# Designing a minibinder against ribosomal protein bS6

How does a small protein cover a nonpolar patch that has charged side chains around it? Burying hydrocarbon is generally favorable, but taking water away from a charge is costly unless a polar partner replaces it. This is the problem posed by the β-sheet face of small ribosomal subunit protein bS6 from Bacillota.

Target sequence: MNKYEGVFILFPNLEEEVRNAELDKLKKIIADYEGTVENVDEWGQKRLAYEIKKTKEGYYTIINFTAKPEVVKELERVCGINEKMLRHMIIRDEK

Starting binder: GIVNIEINGKKFRFPANEDEEGIAELLEAAKSSSPEDQKEAIRTLRKAGVSRAEVRAAMIELLQ

The predicted pose of the binder on its target:
């Protein structure tokens, strides 16, 4: 089990229900691999430094979780094909 | 600890806790690099002892 921090940026102006469903998918993947979500910090809608995929804003969520390394591979895969995801980055918290 | 990494052919070696310019130059180089290079840059900072708050800020800077 390793500790991870993920930053996930969704498109702005998603309906709250739609946004929550996308975030719940990520949490479910963690739980399915017997991981634990330690913290979810929704920073909310923020202006980007420059335009990404024709949008100037994104919805920022930070998730701290403990899981096996294979969870990161699956999260990366799911985020990479998710059309509602602007950006993501998952880093092992080595301390 | 010491940051020791190569991004886009440029080598970076600096003490993470005393070299804000080194961190800034590394992140600037990583912005024009692959997602894998960006993750390695962030991982290198964390491994070298950069605080969680600063690592998170660096991640966000790269994602913008």

The 64-residue binder lays its second and third helices against target residues Val7, Ile9, Trp43, Met89 and Ile91, with the target's Glu5, Glu76, Arg87 and Asp93 nearby. All structures and binding outcomes here come from computation, not experiment. Each step makes two mutations in the binder and is compared with the working design, the best one so far.

## The sheet face and its neighboring loop

Step 1. Binder Arg46 forms a salt bridge with target Asp93, while Leu63 rests on target Val7, Ile9, Arg87, His88 and Met89. What do Arg46Ala and Leu63Lys do?

Prediction: Computed binding goes down sharply, with no reliable bound arrangement, and the starting design stays. Burying a charge at 63 is a plausible cause, though a salt bridge is removed too.

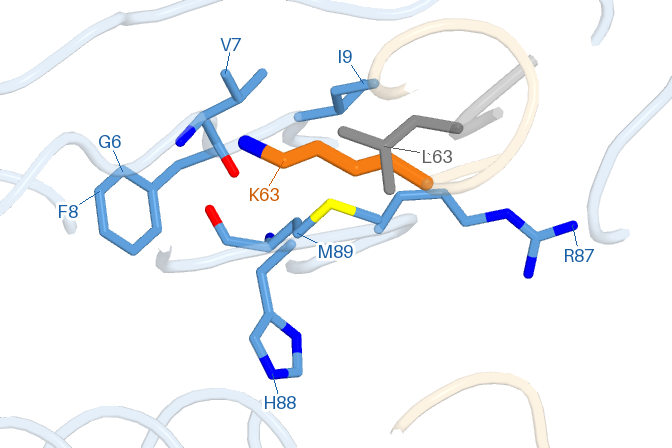
Leu63Lys is overlaid on the earlier pose near target Val7, Ile9 and Met89, with the old side chain gray, the new one orange and target residues blue. Dashes in these pictures mark polar contacts in a single prediction; the text goes by what most predictions agree on, which may be fewer bonds.

Step 2. Pro15Asp changes a strand residue with no lasting target contact, and Arg46Ser replaces the partner of target Asp93. How does the pair fare?

Prediction: It is predicted to improve binding, and both mutations are kept. Ser46 only grazes target Arg92, Asp93 and Glu94, and Asp15 makes no lasting contact. The salt bridge seems dispensable, but the contacts do not explain the gain.

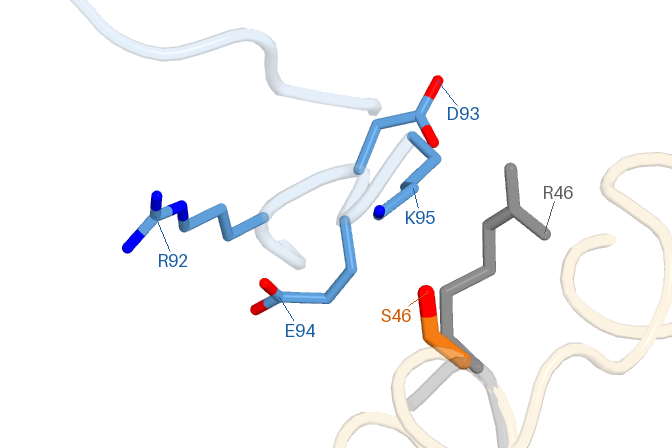
Arg46Ser is shown beside target Arg92, Asp93 and Glu94.

Step 3. In helix 3, Arg52 pairs with target Asp93 and Leu62 leans on target Met89. What follows from Arg52Lys and Leu62Val?

Prediction: The variant outperforms in silico and becomes the working design. Lys52 keeps the salt bridge and lies against Asp93, while Val62 just brushes Met89. Binder Ile42 now reaches target Met89 and binder Met59 reaches target Glu5, though binder Lys39 leaves target Met89 and Ile91. This repacking may account for the gain.

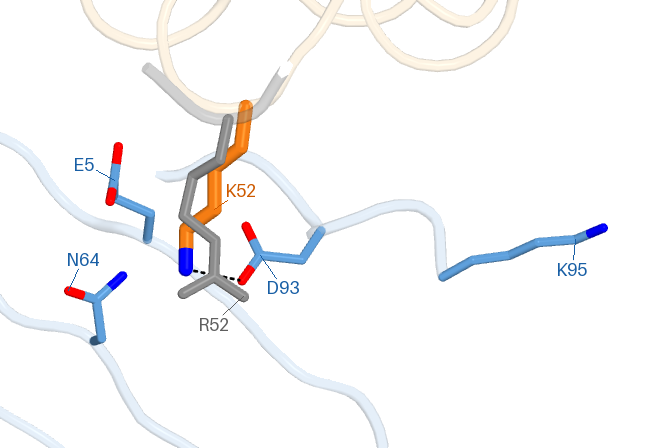
Arg52Lys is shown with target Glu5, Asn64 and Asp93.

Step 4. Binder Gln38 lightly touches target Arg87 and Met89. Leu63 sits on the patch around target Val7 and Ile9, with a backbone hydrogen bond to Arg87. What happens with Gln38Met and Leu63Ser?

Prediction: The variant is expected to be a much weaker binder, has no dependable docked structure, and is dropped. Small, polar serine probably leaves the patch uncovered.

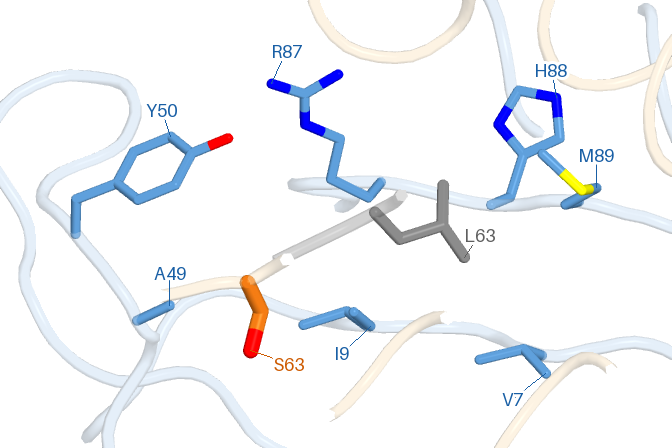
Leu63Ser is placed on the earlier pose among target Val7, Ile9, Arg87 and Met89.

Step 5. Binder Arg43 skims target Ile91, and Met59 lies across target Glu5, Val7, Met89 and Ile91. What is the effect of Arg43Tyr with Met59Glu?

Prediction: Computed binding falls steeply, no convincing complex emerges, and neither mutation is kept. Glutamate at 59 would put a negative charge on nonpolar surface beside target Glu5, a likely double penalty.

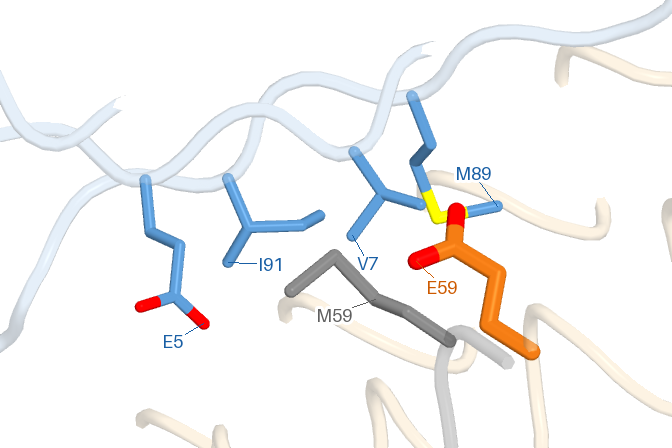
Met59Glu is overlaid on the earlier pose by target Glu5, Val7, Met89 and Ile91.

## Helix 3 and the binder's tail

Step 6. Binder Ile60 contacts target Val7, Trp43 and Tyr60, and the terminal Gln64 touches target Ala49. How do Ile60Leu and Gln64Pro change things?

Prediction: They are expected to reduce affinity and are set aside. Leu60 keeps the same partners, and Pro64 meets target Ile9, Leu48, Tyr50, Ile52 and Arg87, with a backbone hydrogen bond to target Tyr60. However, binder Arg56 loses target Trp43 and binder Leu63 loses target His88, so the helix may sit less well.

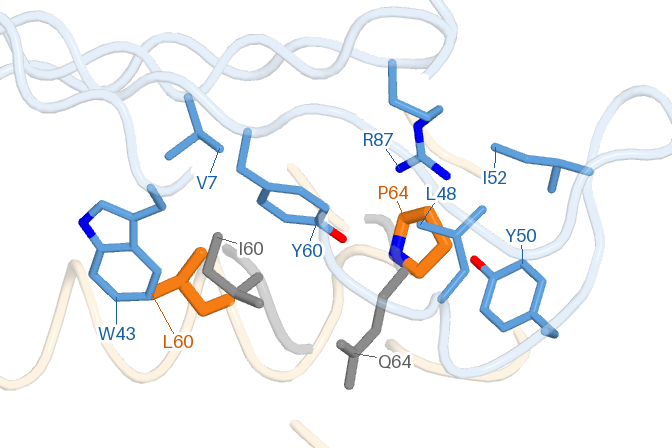
Gln64Pro and Ile60Leu are shown with target Trp43, Leu48, Tyr50 and Tyr60.

Step 7. Binder Met59 and Leu63 together cover target Val7, Ile9, Met89 and Ile91. What comes of Met59Val and Leu63Glu?

Prediction: The variant underperforms badly in silico and is discarded, lacking any trustworthy placement on the target. A shorter side chain at 59 and a charge at 63 could each spoil the nonpolar contact.

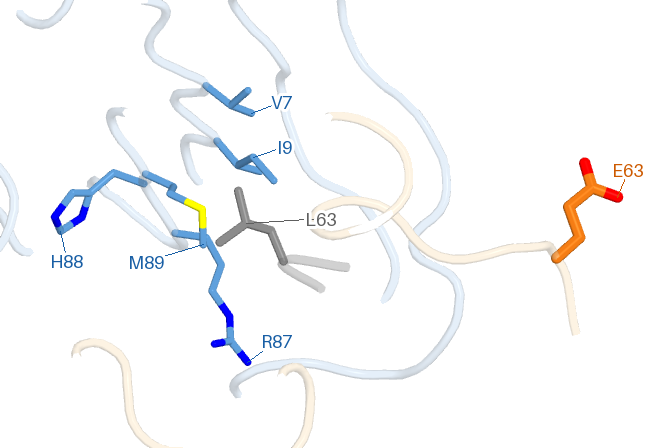
Leu63Glu is set on the earlier pose near target Val7, Ile9 and Met89.

Step 8. Ala24Ser alters a helix 1 residue without a persistent target contact, and Lys52Arg restores arginine opposite its salt-bridge partner, target Asp93. How does binding respond?

Prediction: Computed binding is essentially unchanged, so the working design keeps Ala24 and Lys52. Arginine makes the same contacts with Asp93, suggesting that either positive side chain serves.

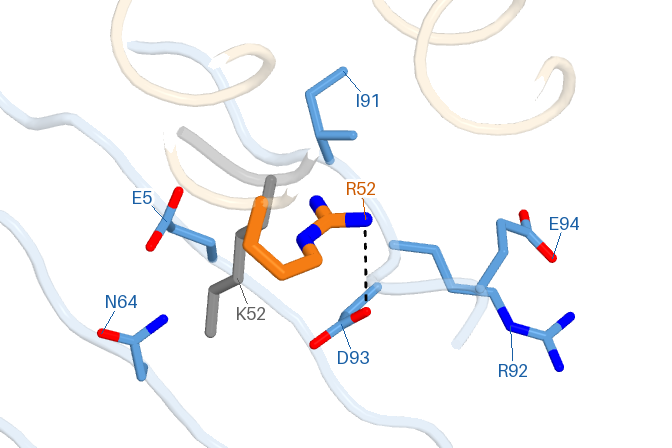
Lys52Arg is shown near target Glu5, Arg92 and Asp93.

Step 9. Binder Arg56 lies against target Trp43 and forms a salt bridge with target Glu5, while Gln64 touches target Ala49. What do Arg56Gln and Gln64Ile bring?

Prediction: They are predicted to impair binding greatly and are not kept. Gln56 hydrogen-bonds to Glu5 but loses the charge pairing and Trp43, and Ile64 hardly meets the target. These losses apparently outweigh a new salt bridge from binder Arg43 to target Glu94.

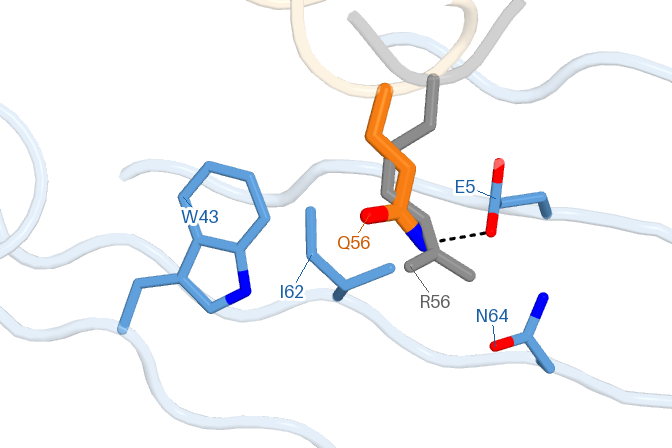
Arg56Gln is shown with target Glu5, Trp43 and Ile62.

Step 10. Binder Val55 and Val62 make only glancing contact with target Ile91 and Met89, respectively. What about Val55Arg with Val62Arg?

Prediction: Computed binding drops a long way, leaving no well-defined complex, and both valines stay. Even lightly engaged positions may be unable to hold a bulky charge when they face hydrophobic surface.

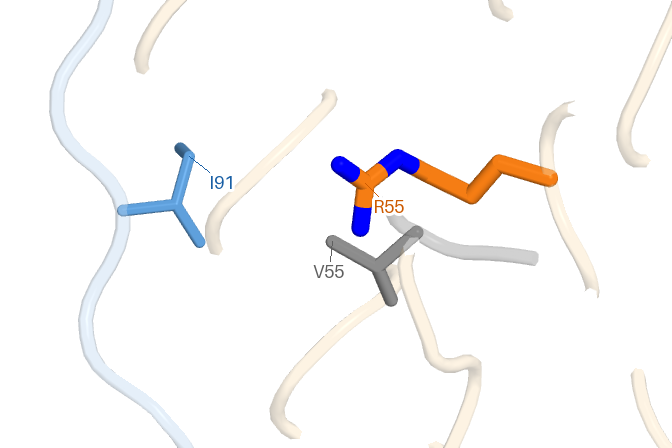
Val55Arg is overlaid on the earlier pose next to target Ile91.

## Helices 2 and 3 across the site

Step 11. Binder Ile23, in helix 1, has no stable target contact, and Ile42 rests on target Met89 and Ile91. What results from Ile23Arg and Ile42Val?

Prediction: They are expected to enhance affinity, and both join the working design. Val42 keeps both partners, and Arg23 has none that last. Binder Gln38 now hydrogen-bonds to target Arg87, Ser46 bonds to the backbone of target Arg92, and Val55 settles on target Ile91. The smaller valine may let the helices sit closer, though Arg23 could contribute indirectly.

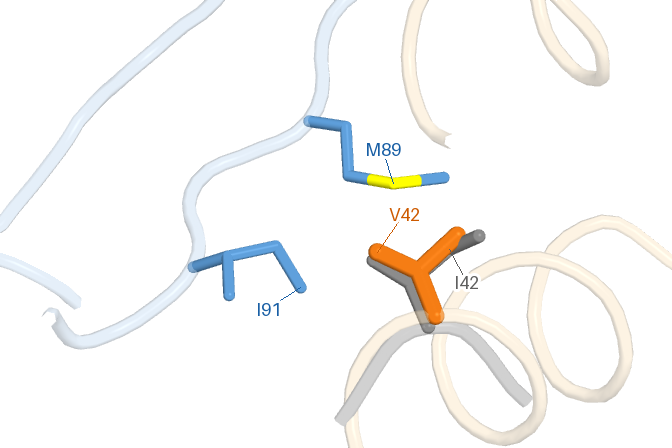
Ile42Val is shown against target Met89 and Ile91.

Step 12. Binder Lys47 touches target Glu94, and Arg56 engages target Glu5 and Trp43. Where do Lys47Arg and Arg56Ala lead?

Prediction: A far weaker binder is expected, so the pair is dropped. Arg47 gains a salt bridge to Glu94, and Ala56 touches target Trp43 and Ile62. But the Glu5 bridge disappears, along with the hydrogen bonds from binder Gln38 and Ser46. As in step 9, pairing with Glu94 seems a poor substitute.

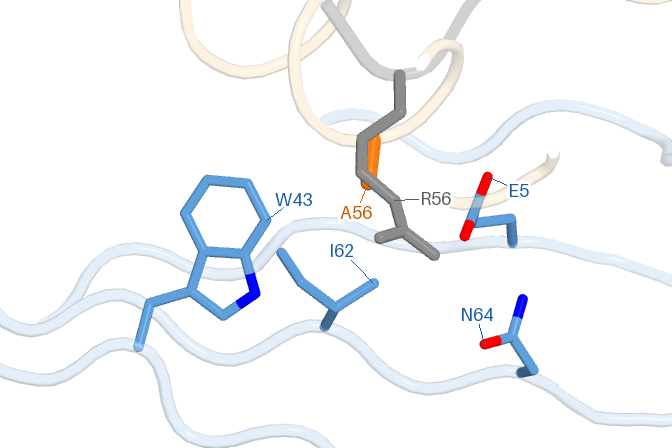
Arg56Ala is shown beside target Glu5, Trp43 and Ile62.

Step 13. Binder Met59 spans target Glu5, Val7, Met89 and Ile91, and Ile60 meets target Val7, Trp43 and Tyr60. How do Met59Leu and Ile60Leu compare?

Prediction: The variant heavily underperforms in silico and is not adopted. Leu59 loses Glu5, Leu60 loses Tyr60, and binder Lys52, Val55 and Leu63 each give up some packing. Shape appears to matter here as well as hydrophobicity.

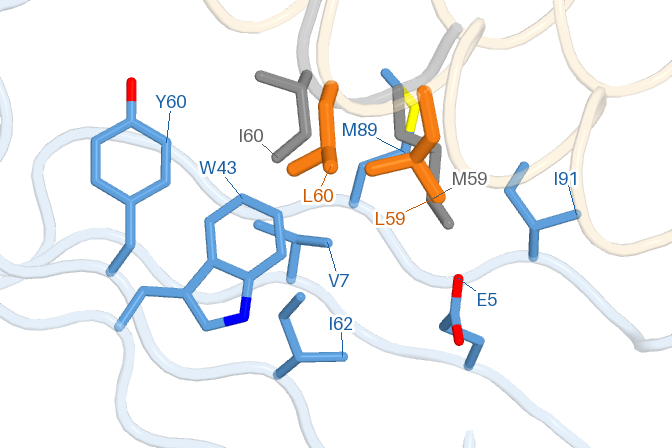
Met59Leu and Ile60Leu are shown over target Val7, Trp43, Met89 and Ile91.

Step 14. Binder Ser46 hydrogen-bonds to the backbone of target Arg92, and Ile60 still meets target Val7, Trp43 and Tyr60. What do Ser46His and Ile60Val do?

Prediction: Computed binding goes down markedly, and the working design stands. His46 bonds to the backbone of target Glu94 instead, and Val60 retains only Trp43. Added bulk at 46, reduced coverage at 60, or both could be responsible.

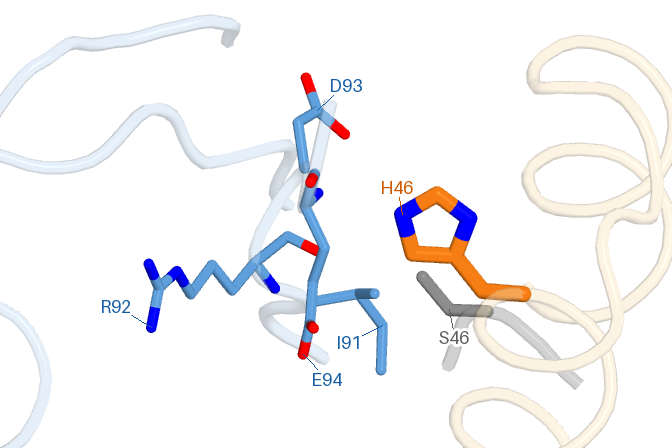
Ser46His is shown by target Arg92, Asp93 and Glu94.

Step 15. Arg43Gly removes a side chain that grazes target Ile91, and Ser46Lys lengthens the one bonded to target Arg92. What is the outcome?

Prediction: The pair is expected to reduce affinity severely and is discarded. Yet Lys46 keeps the hydrogen bond, touches Ile91 and forms a salt bridge with target Glu94. Binder Lys52 and Val55 lose packing, so perhaps lysine props the interface open, or glycine destabilizes helix 2.

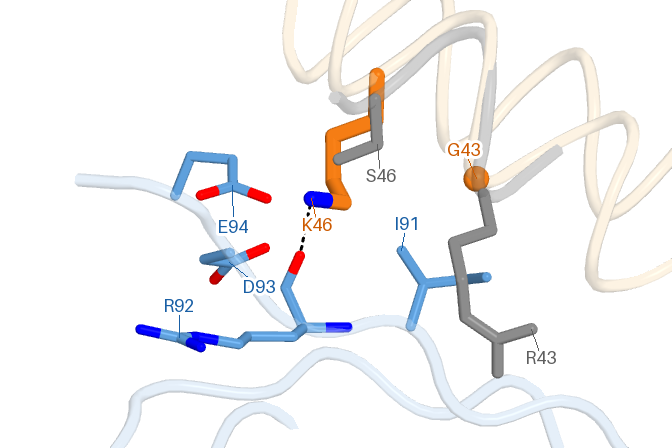
Ser46Lys and Arg43Gly are shown with target Ile91, Arg92 and Glu94.

Step 16. Binder Lys47 lies against target Glu94, and Arg56 pairs with target Glu5 beside Trp43. How do Lys47Glu and Arg56Tyr fare?

Prediction: They are predicted to impair binding drastically, yield no credible complex, and are left behind. Tyrosine cannot supply the salt bridge, and Glu47 probably repels Glu94.

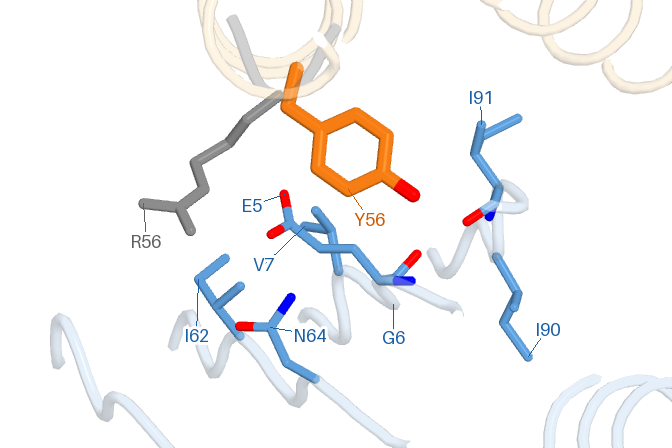
Arg56Tyr is placed on the earlier pose near target Glu5, Val7 and Ile62.

Step 17. Binder Lys39 and Arg56 form salt bridges with target Glu76 and Glu5, respectively. What if Lys39Glu accompanies Arg56Tyr?

Prediction: Computed binding plunges, no reliable structure of the complex results, and neither mutation is kept. Removing both bridges and setting an acid opposite Glu76 is the likely cause.

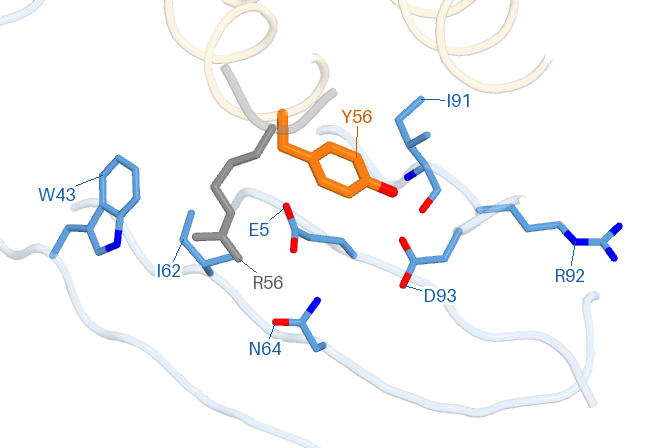
Arg56Tyr is overlaid on the earlier pose with target Glu5, Trp43 and Ile91.

## What this target wants from a binder

The best design is the one from step 11, carrying Pro15Asp, Ile23Arg, Ile42Val, Arg46Ser, Arg52Lys and Leu62Val. It is expected to be a much stronger binder than the start, and its interface is modelled with confidence.

Final binder: GIVNIEINGKKFRFDANEDEEGRAELLEAAKSSSPEDQKEAVRTLSKAGVSKAEVRAAMIEVLQ

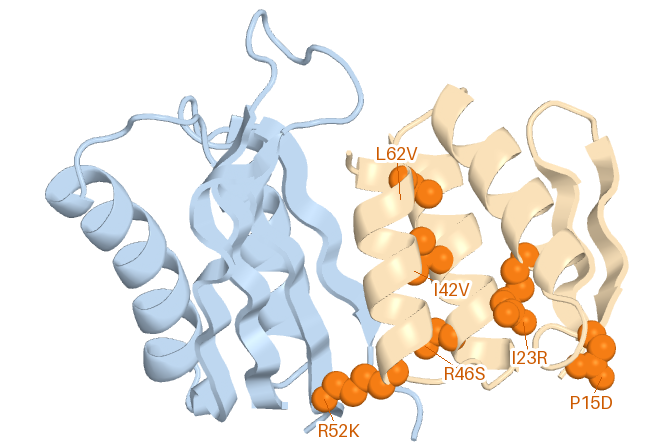
The whole final complex is shown with the target pale blue, the binder pale orange and side chains that differ from the start as orange spheres.

Because mutations come in pairs, each position's preference is an inference. The predictions favor a hydrophobic center on helix 3, with Met59, Ile60 and Leu63 covering target Val7, Ile9, Trp43, Met89 and Ile91. Compact valines at binder positions 42, 55 and 62 flank it.

Around that center, they favor positive side chains facing particular acids: Arg56 at target Glu5, Lys39 at target Glu76, and lysine or arginine at 52 for target Asp93. Arg56 has the strongest support, since every variant replacing it does far worse in silico. Binder Gln38 and a small Ser46 add hydrogen bonds to target Arg87 and the Arg92 backbone.

The predictions disfavor charges at binder positions 55, 59, 62 and 63, a small polar residue at 63, reshaping at 59 and 60, bulk at 46, and acids facing target Glu76 or Glu94. Extra contacts at the rim do not make up, in these models, for loosening the center.